# Fitting a minibinder to chorismate mutase

How can a binder cover oily side chains while satisfying the charged groups beside them? This site on chorismate mutase from Actinomycetes poses that problem: its helices and an adjoining loop mix leucine and methionine with arginine, lysine and glutamate.

Target sequence: MADVLDKTGARTDEAADVITGARERIDALDDRIIGLVQERMAVSAVVQDARIASGGRRVNLSREMEILGHYRGALGKPGTSLAMTLLELCRGRI

The binder has 83 residues and meets the site with helices 1 and 4.

Starting sequence: SVKFTKEQKKQLEDLFNMFKEFLNEKEAEKLDEIYQRLQNDEYSLEELAKKKAASENRVEKFLLEFAVDMAEEVEEAEAAAAQ

Here is the predicted structure of the unmutated complex.
């Protein structure tokens, strides 16, 4: 009883059960999100390599501003912050 | 110092406006100073690279990464025009 309430922050056993179940779903979602981010990093590397091979620049600023705007439009200000992180990961932090 | 194009200055303005919402008053004052100097063509590429490397603020560093890349683009264009 007390251990479950301490672990979940819930004030009833029924609420604790709901929270425990939702945490499992969140963990699964996080695994999928991480996998999608890793895939995005790999695809971005292909694009960057093609750009460099053609004599262009590694980073396309117009495209990155479009991405920042897209995430902001979908998720608001926290979406912009998320997109900044994704772009930093995908650039390889040269 | 590097002279940014009109298009690049518009892009810097859009980035600055997008990012200032994430900053407290003190951080925003620092970013505004950098932004104003960028708009006034007051930085060399070397100065921008040093400022980026020294920056401890994520938003400031991200803006400076754009600024360095833009400055490199300007210098490459100037070198090509001189050939």
């Amino acid at each position: 009883m007390a251990d479950v309430l301490d672990k979940t922050g819930a004030r009833t056993d029924e609420a604790a059960d709901v929270i425990t179940g939702a945490r499992e779903r969140i963990d699964a979602l996080d695994d999928r999100i991480i996998g999608l981010v890793q895939e995005r990093m790999a695809v971005s590397a292909v694009v960057q390599d093609a750009r460099i091979a053609s004599g262009g620049r590694r980073v396309n600023l117009s495209r990155e501003m479009e991405i920042l705007g897209h995430y902001r439009g979908a998720l608001g200000k926290p979406g912009t912050s998320l997109a900044m992180t994704l772009l930093e990961l995908c650039r390889g932090r040269i | 110092s590097v002279k940014f194009t009109k298009e690049q200055k518009k892009q810097l303005e859009d980035l600055f406006n997008m990012f200032k919402e994430f900053l407290n008053e003190k951080e925003a004052e620092k970013l505004d100073e950098i932004y104003q100097r960028l708009q006034n063509d007051e930085y060399s590429l070397e100065e921008l690279a040093k400022k980026k490397a020294a920056s401890e603020n994520r938003v400031e560093k991200f803006l400076l990464e754009f600024a360095v890349d833009m400055a490199e683009e300007v210098e490459e264009a100037e070198a090509a025009a001189a050939q």

All structures and outcomes here are computed predictions, with no binding measured. Each design applies its swaps to the running best, initially the starting sequence. Residues belong to the binder unless marked as the target's.

## The nonpolar center and its borders

What do M18L and D69M do together?

Prediction: Computed binding holds level, and neither swap is kept. Leu18 covers target Leu68 and Thr80 as methionine does. Met69 trades aspartate's salt bridge and backbone hydrogen bond with target Arg57 for packing on target Val59.

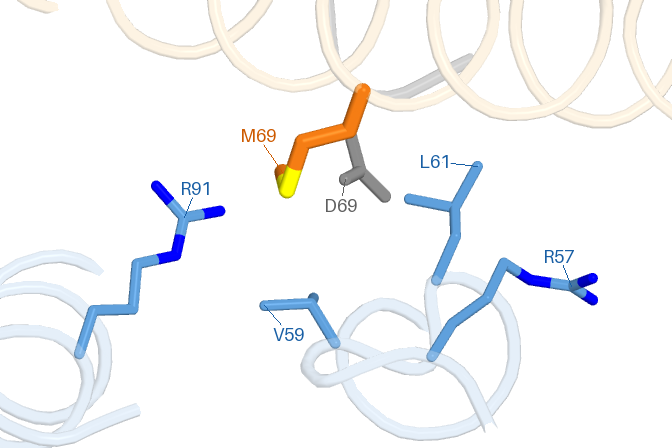
D69M near target Arg57, Val59 and Leu61, with the old side chain gray, the new one orange and target residues blue. The close-ups each come from a single predicted structure, whose polar contacts are dashed; only those that persist from model to model count as bonds in the text.

What follows from F62T?

Prediction: The swap is computed to be unfavorable and is dropped. Phe62 lies against target Met84, Leu87, Glu88 and Arg91, whereas the threonine design cannot be placed reliably. In this background, a small polar side chain probably covers too little.

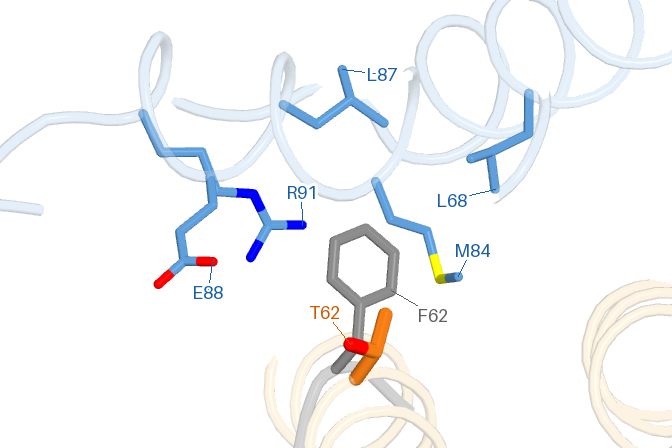
F62T beside target Met84, Leu87, Glu88 and Arg91.

How does E21W fare with F62I?

Prediction: A large predicted loss rules out the pair, and its binding position is uncertain. Tryptophan cannot reproduce Glu21's salt bridge to target Arg72, and branched isoleucine may fit poorly against target Met84. Either could contribute.

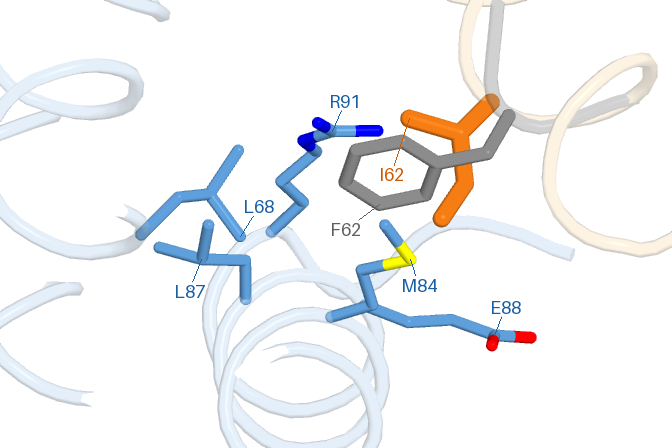
F62I beside target Leu68, Met84 and Leu87.

What is the effect of F19L?

Prediction: The modelled interface is about as good, so the running best stands. Phe19 touches target Leu68, Thr80 and Met84, while leucine reaches only the methionine. The ring's extra reach appears dispensable.

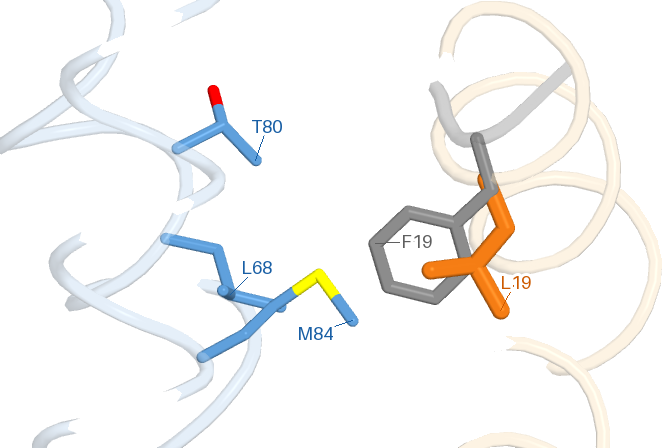
F19L with target Leu68, Thr80 and Met84.

What happens with F62M and D69E?

Prediction: There is no clear predicted gain or loss, and neither is kept. Of the ring's partners, Met62 retains only target Met84. Glu69 still pairs with target Arg57 and adds packing on target Val59 and Leu61, which may compensate.

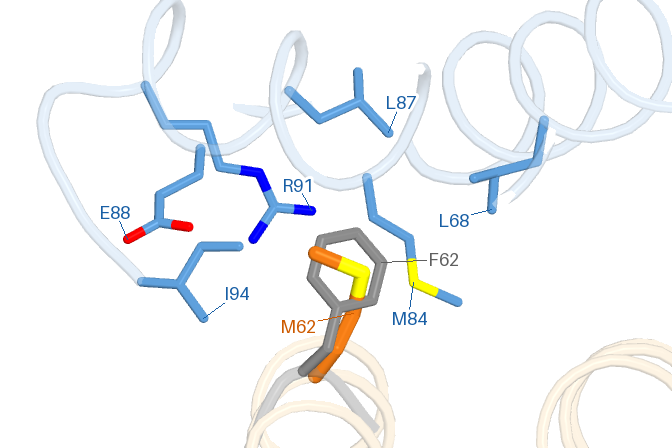
F62M near target Met84, Leu87 and Arg91.

How do L15E and F22R affect the complex?

Prediction: They are predicted to destabilize it severely and are discarded. Leu15 rests on target Met65, and Phe22 on target Lys77 and Thr80; their replacements yield no dependable structure. Charge against methionine, or repulsion from lysine, could be responsible.

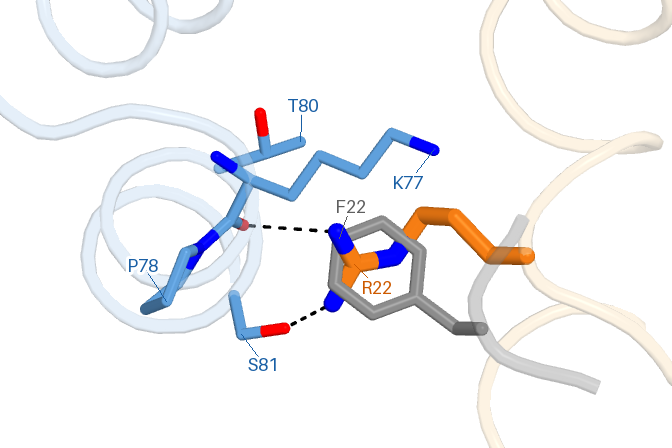
F22R beside target Lys77, Thr80 and Ser81.

What comes of M18F with E76D?

Prediction: The pair is computed to be neutral and is not retained. Phe18 keeps target Leu68 and Thr80 and adds target Met65, Gly69 and Arg72, while Asp76 preserves the salt bridge to target Arg57. Broader contact need not mean a better design.

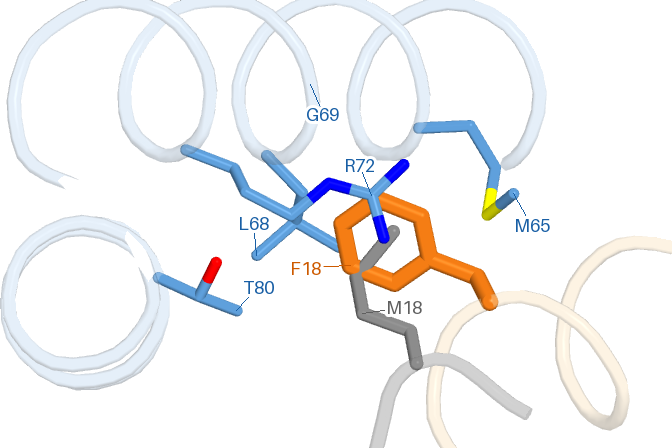
M18F among target Met65, Leu68, Gly69, Arg72 and Thr80.

## Around target Ser81 and Glu88

What do R58E and M70Q do?

Prediction: Computed binding goes down sharply, so both are dropped. Arg58 hydrogen-bonds to the target's Ser81 backbone and Thr85 and pairs with target Glu88; Met70 covers target Leu61. The new design has no trustworthy placement, but Glu58 plausibly repels the target's acid, and glutamine puts a polar group beside leucine.

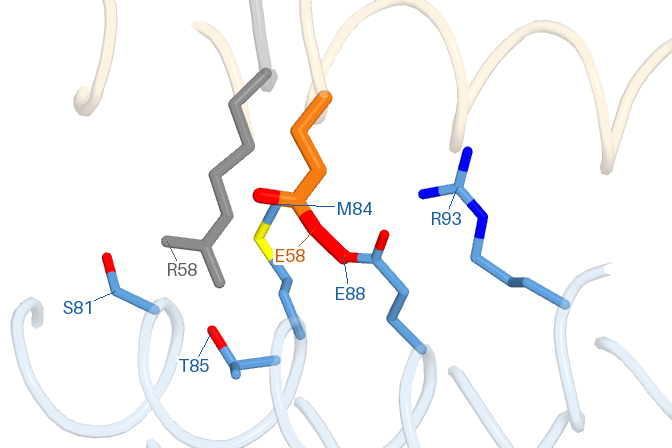
R58E facing target Ser81, Thr85 and Glu88.

And R58V alone?

Prediction: This is a predicted loss, and Arg58 stays. The binder's position becomes uncertain. Valine can supply neither arginine's side-chain hydrogen bonds nor its salt bridge, suggesting that this polar network matters in itself.

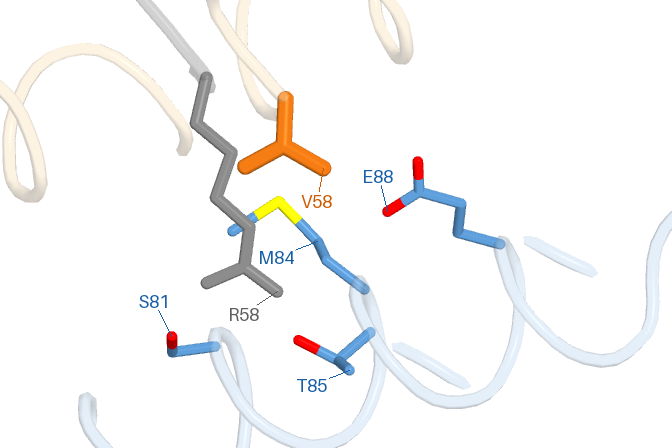
R58V facing target Ser81, Met84, Thr85 and Glu88.

How does V59M fare with F62P?

Prediction: The modelled interface deteriorates, and the pair is set aside. Val59 only grazes target Met84, while Phe62 packs against it. No reliable new arrangement emerges; proline removes the aromatic ring and may also distort helix 4.

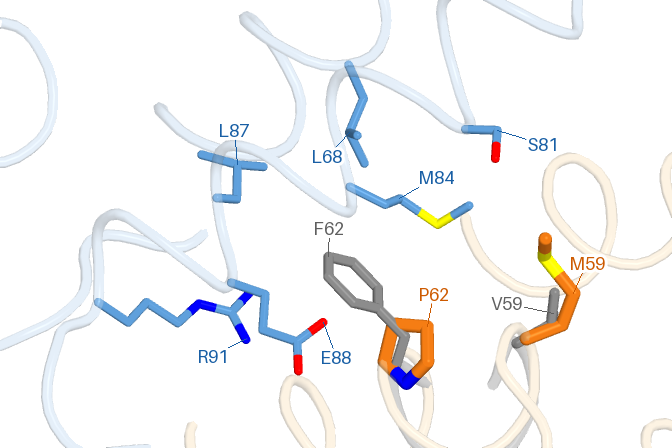
F62P and V59M near target Ser81, Met84 and Leu87.

## Around target Leu61

What results from E65F and D69E?

Prediction: Computed binding goes up, and this becomes the running best. Phe65 exchanges a salt bridge with target Arg91 for packing on that arginine and target Val59. Glu69 loses the backbone hydrogen bond to target Arg57, keeps the salt bridge and reaches target Leu61. Nearby, Phe66 shifts from target Glu64 to target Met65. Added nonpolar coverage may explain the gain, though neither swap is tested alone.

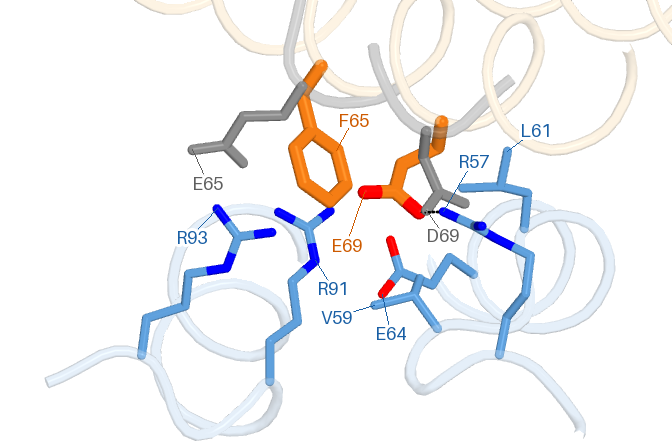
D69E and E65F with target Arg57, Val59, Leu61 and Arg91.

What does Q11M change?

Prediction: It is predicted to stabilize the complex greatly and is carried forward. Gln11 hydrogen-bonds to target Ser62 and touches target Met65. Methionine packs on both and on target Leu61, so a flexible nonpolar chain seems to suit this patch better than an amide.

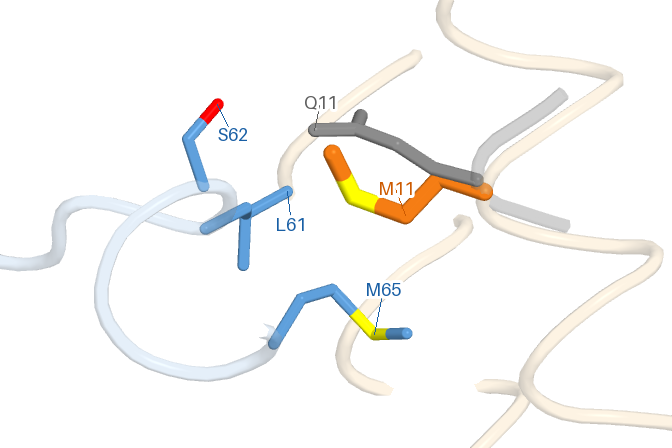
Q11M against target Leu61, Ser62 and Met65.

What about M70V?

Prediction: The swap is computed to be unfavorable, so Met70 remains. Methionine packs against target Leu61, which valine scarcely reaches, probably because it is too short. Met11 also loses touch with target Ser62.

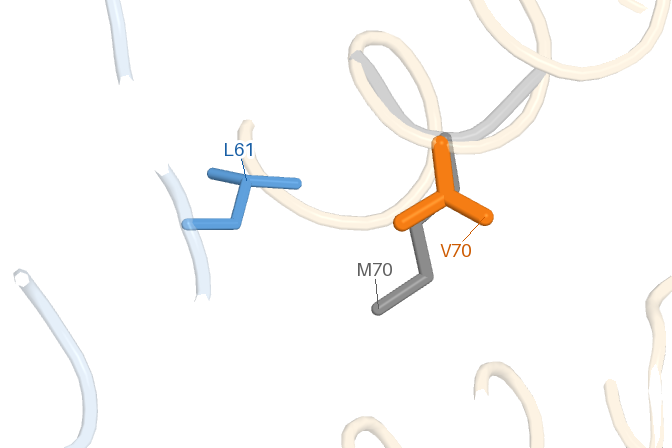
M70V beside target Leu61.

## The target's Met84 flank and Arg57 loop

How do V59Y and E72K fare?

Prediction: Computed binding barely moves, and the running best is unchanged. Tyr59 keeps valine's contact with target Met84 and hydrogen-bonds to target Ser81, while Arg58 loses a bond to that serine. Lys72 gives up the salt bridge to target Arg57. These effects may cancel.

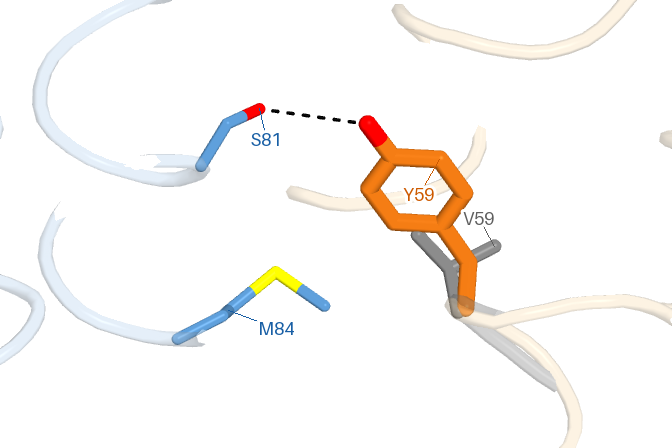
V59Y with target Ser81 and Met84.

What if V59Y accompanies F19L?

Prediction: The modelled interface improves, and both swaps join the running best. Both positions touch target Met84 before and after, while some packing elsewhere disappears, including Phe62 on target Arg91. The contacts do not explain this gain.

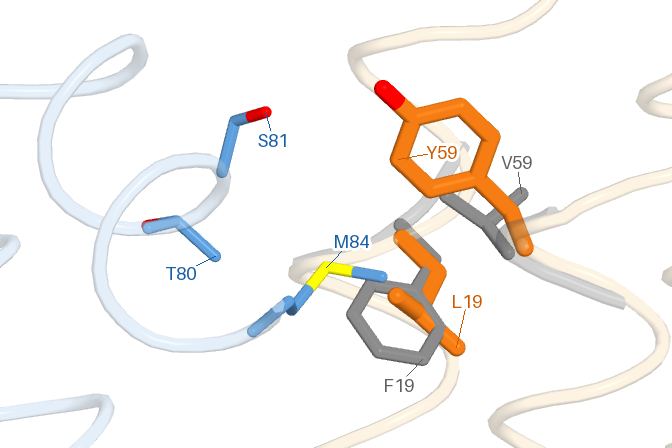
V59Y and F19L near target Thr80, Ser81 and Met84.

What does E76D do alone?

Prediction: Predicted stability is much the same, and Glu76 stays. Either acid forms a salt bridge with target Arg57, so length seems unimportant here.

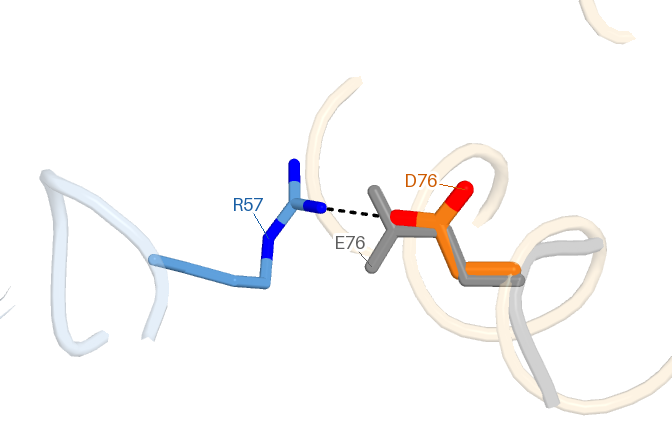
E76D beside target Arg57.

## Helix 1 and its helix 4 neighbors

What follows from F22N with F62T?

Prediction: The pair is computed to be roughly neutral and is not adopted. Asn22 loses the ring's packing on target Thr80 and Ser81 but stays against target Lys77 and hydrogen-bonds to its backbone. Thr62 leaves target Leu68 and only brushes target Met84. Since F62T alone was unfavorable earlier, the new bond or the changed background may compensate.

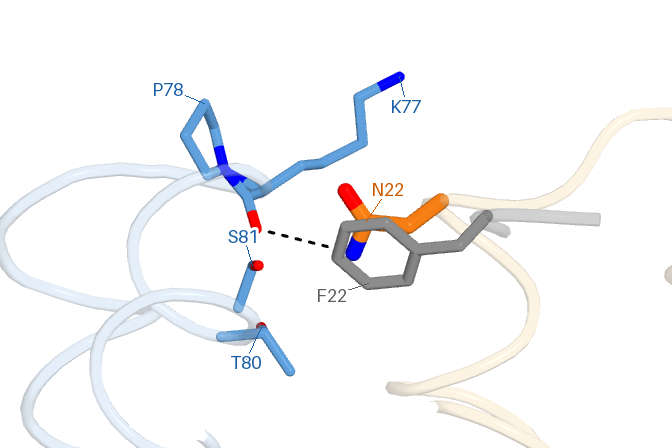
F22N near target Lys77, Thr80 and Ser81.

How does M11F combine with F22E?

Prediction: Computed binding goes down, and neither is kept. Phe11 touches the same target residues as methionine. Glu22 retains only target Lys77, and Glu21 and Arg58 lose backbone hydrogen bonds to the target. The cost could lie in the rigid ring, the acid or both.

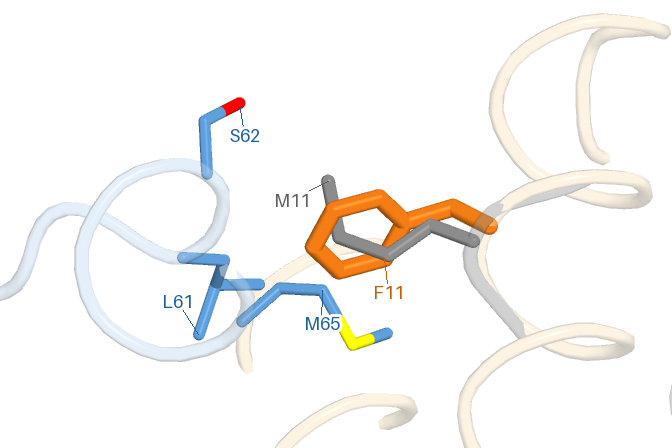
M11F against target Leu61, Ser62 and Met65.

What happens with E21W and R58V?

Prediction: The predicted loss is large, and the running best stands. Trp21 merely rests on target Arg72, losing the salt bridge and the contacts with target Lys77. Val58 keeps target Met84 but none of arginine's polar bonds. Met11 and Leu15 also leave target Met65, suggesting that the charged residues help position the nonpolar ones.

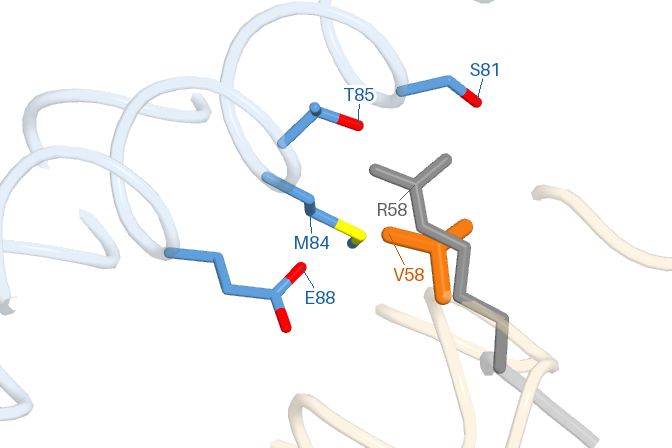
R58V near target Ser81, Met84, Thr85 and Glu88.

## The whole interface

The best design overall carries Q11M, F19L, V59Y, E65F and D69E. Its interface is confidently modelled, with a large predicted gain over the start.

Final sequence: SVKFTKEQKKMLEDLFNMLKEFLNEKEAEKLDEIYQRLQNDEYSLEELAKKKAASENRYEKFLLFFAVEMAEEVEEAEAAAAQ

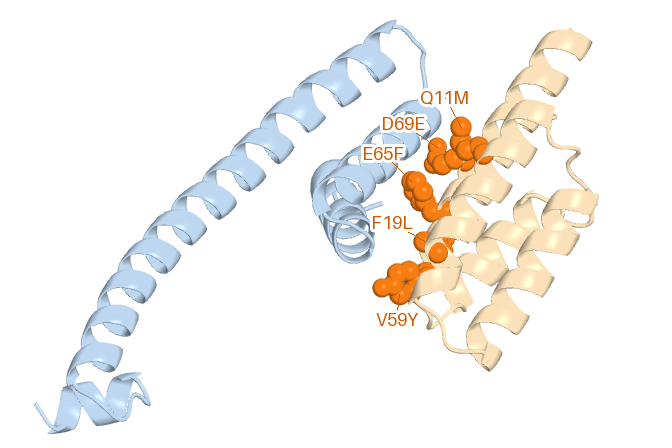
The final complex, with the target pale blue, the binder pale orange and side chains that differ from the start as orange spheres.

The predictions favor a nonpolar center with charged partners at its edges. Methionines at binder positions 11 and 70 reach target Leu61, while Leu15, Met18 and Phe66 cover target Met65. Leu19 and Tyr59, favorable together, join Phe62 around target Met84. Phe65 and Glu69, also favorable as a pair, extend coverage toward the target's loop.

At the edges, the predictions favor Arg58 facing target Ser81, Thr85 and Glu88, and probably Glu21 facing target Arg72. Acids surround target Arg57, although positions 69, 72 and 76 tolerate some change. The predictions argue against removing Arg58, shortening Met70 to valine or, on the evidence of paired swaps only, placing charges at 15 and 22. Small, branched or proline side chains at 62 are also risky, with threonine tolerated only alongside Asn22 in a later background.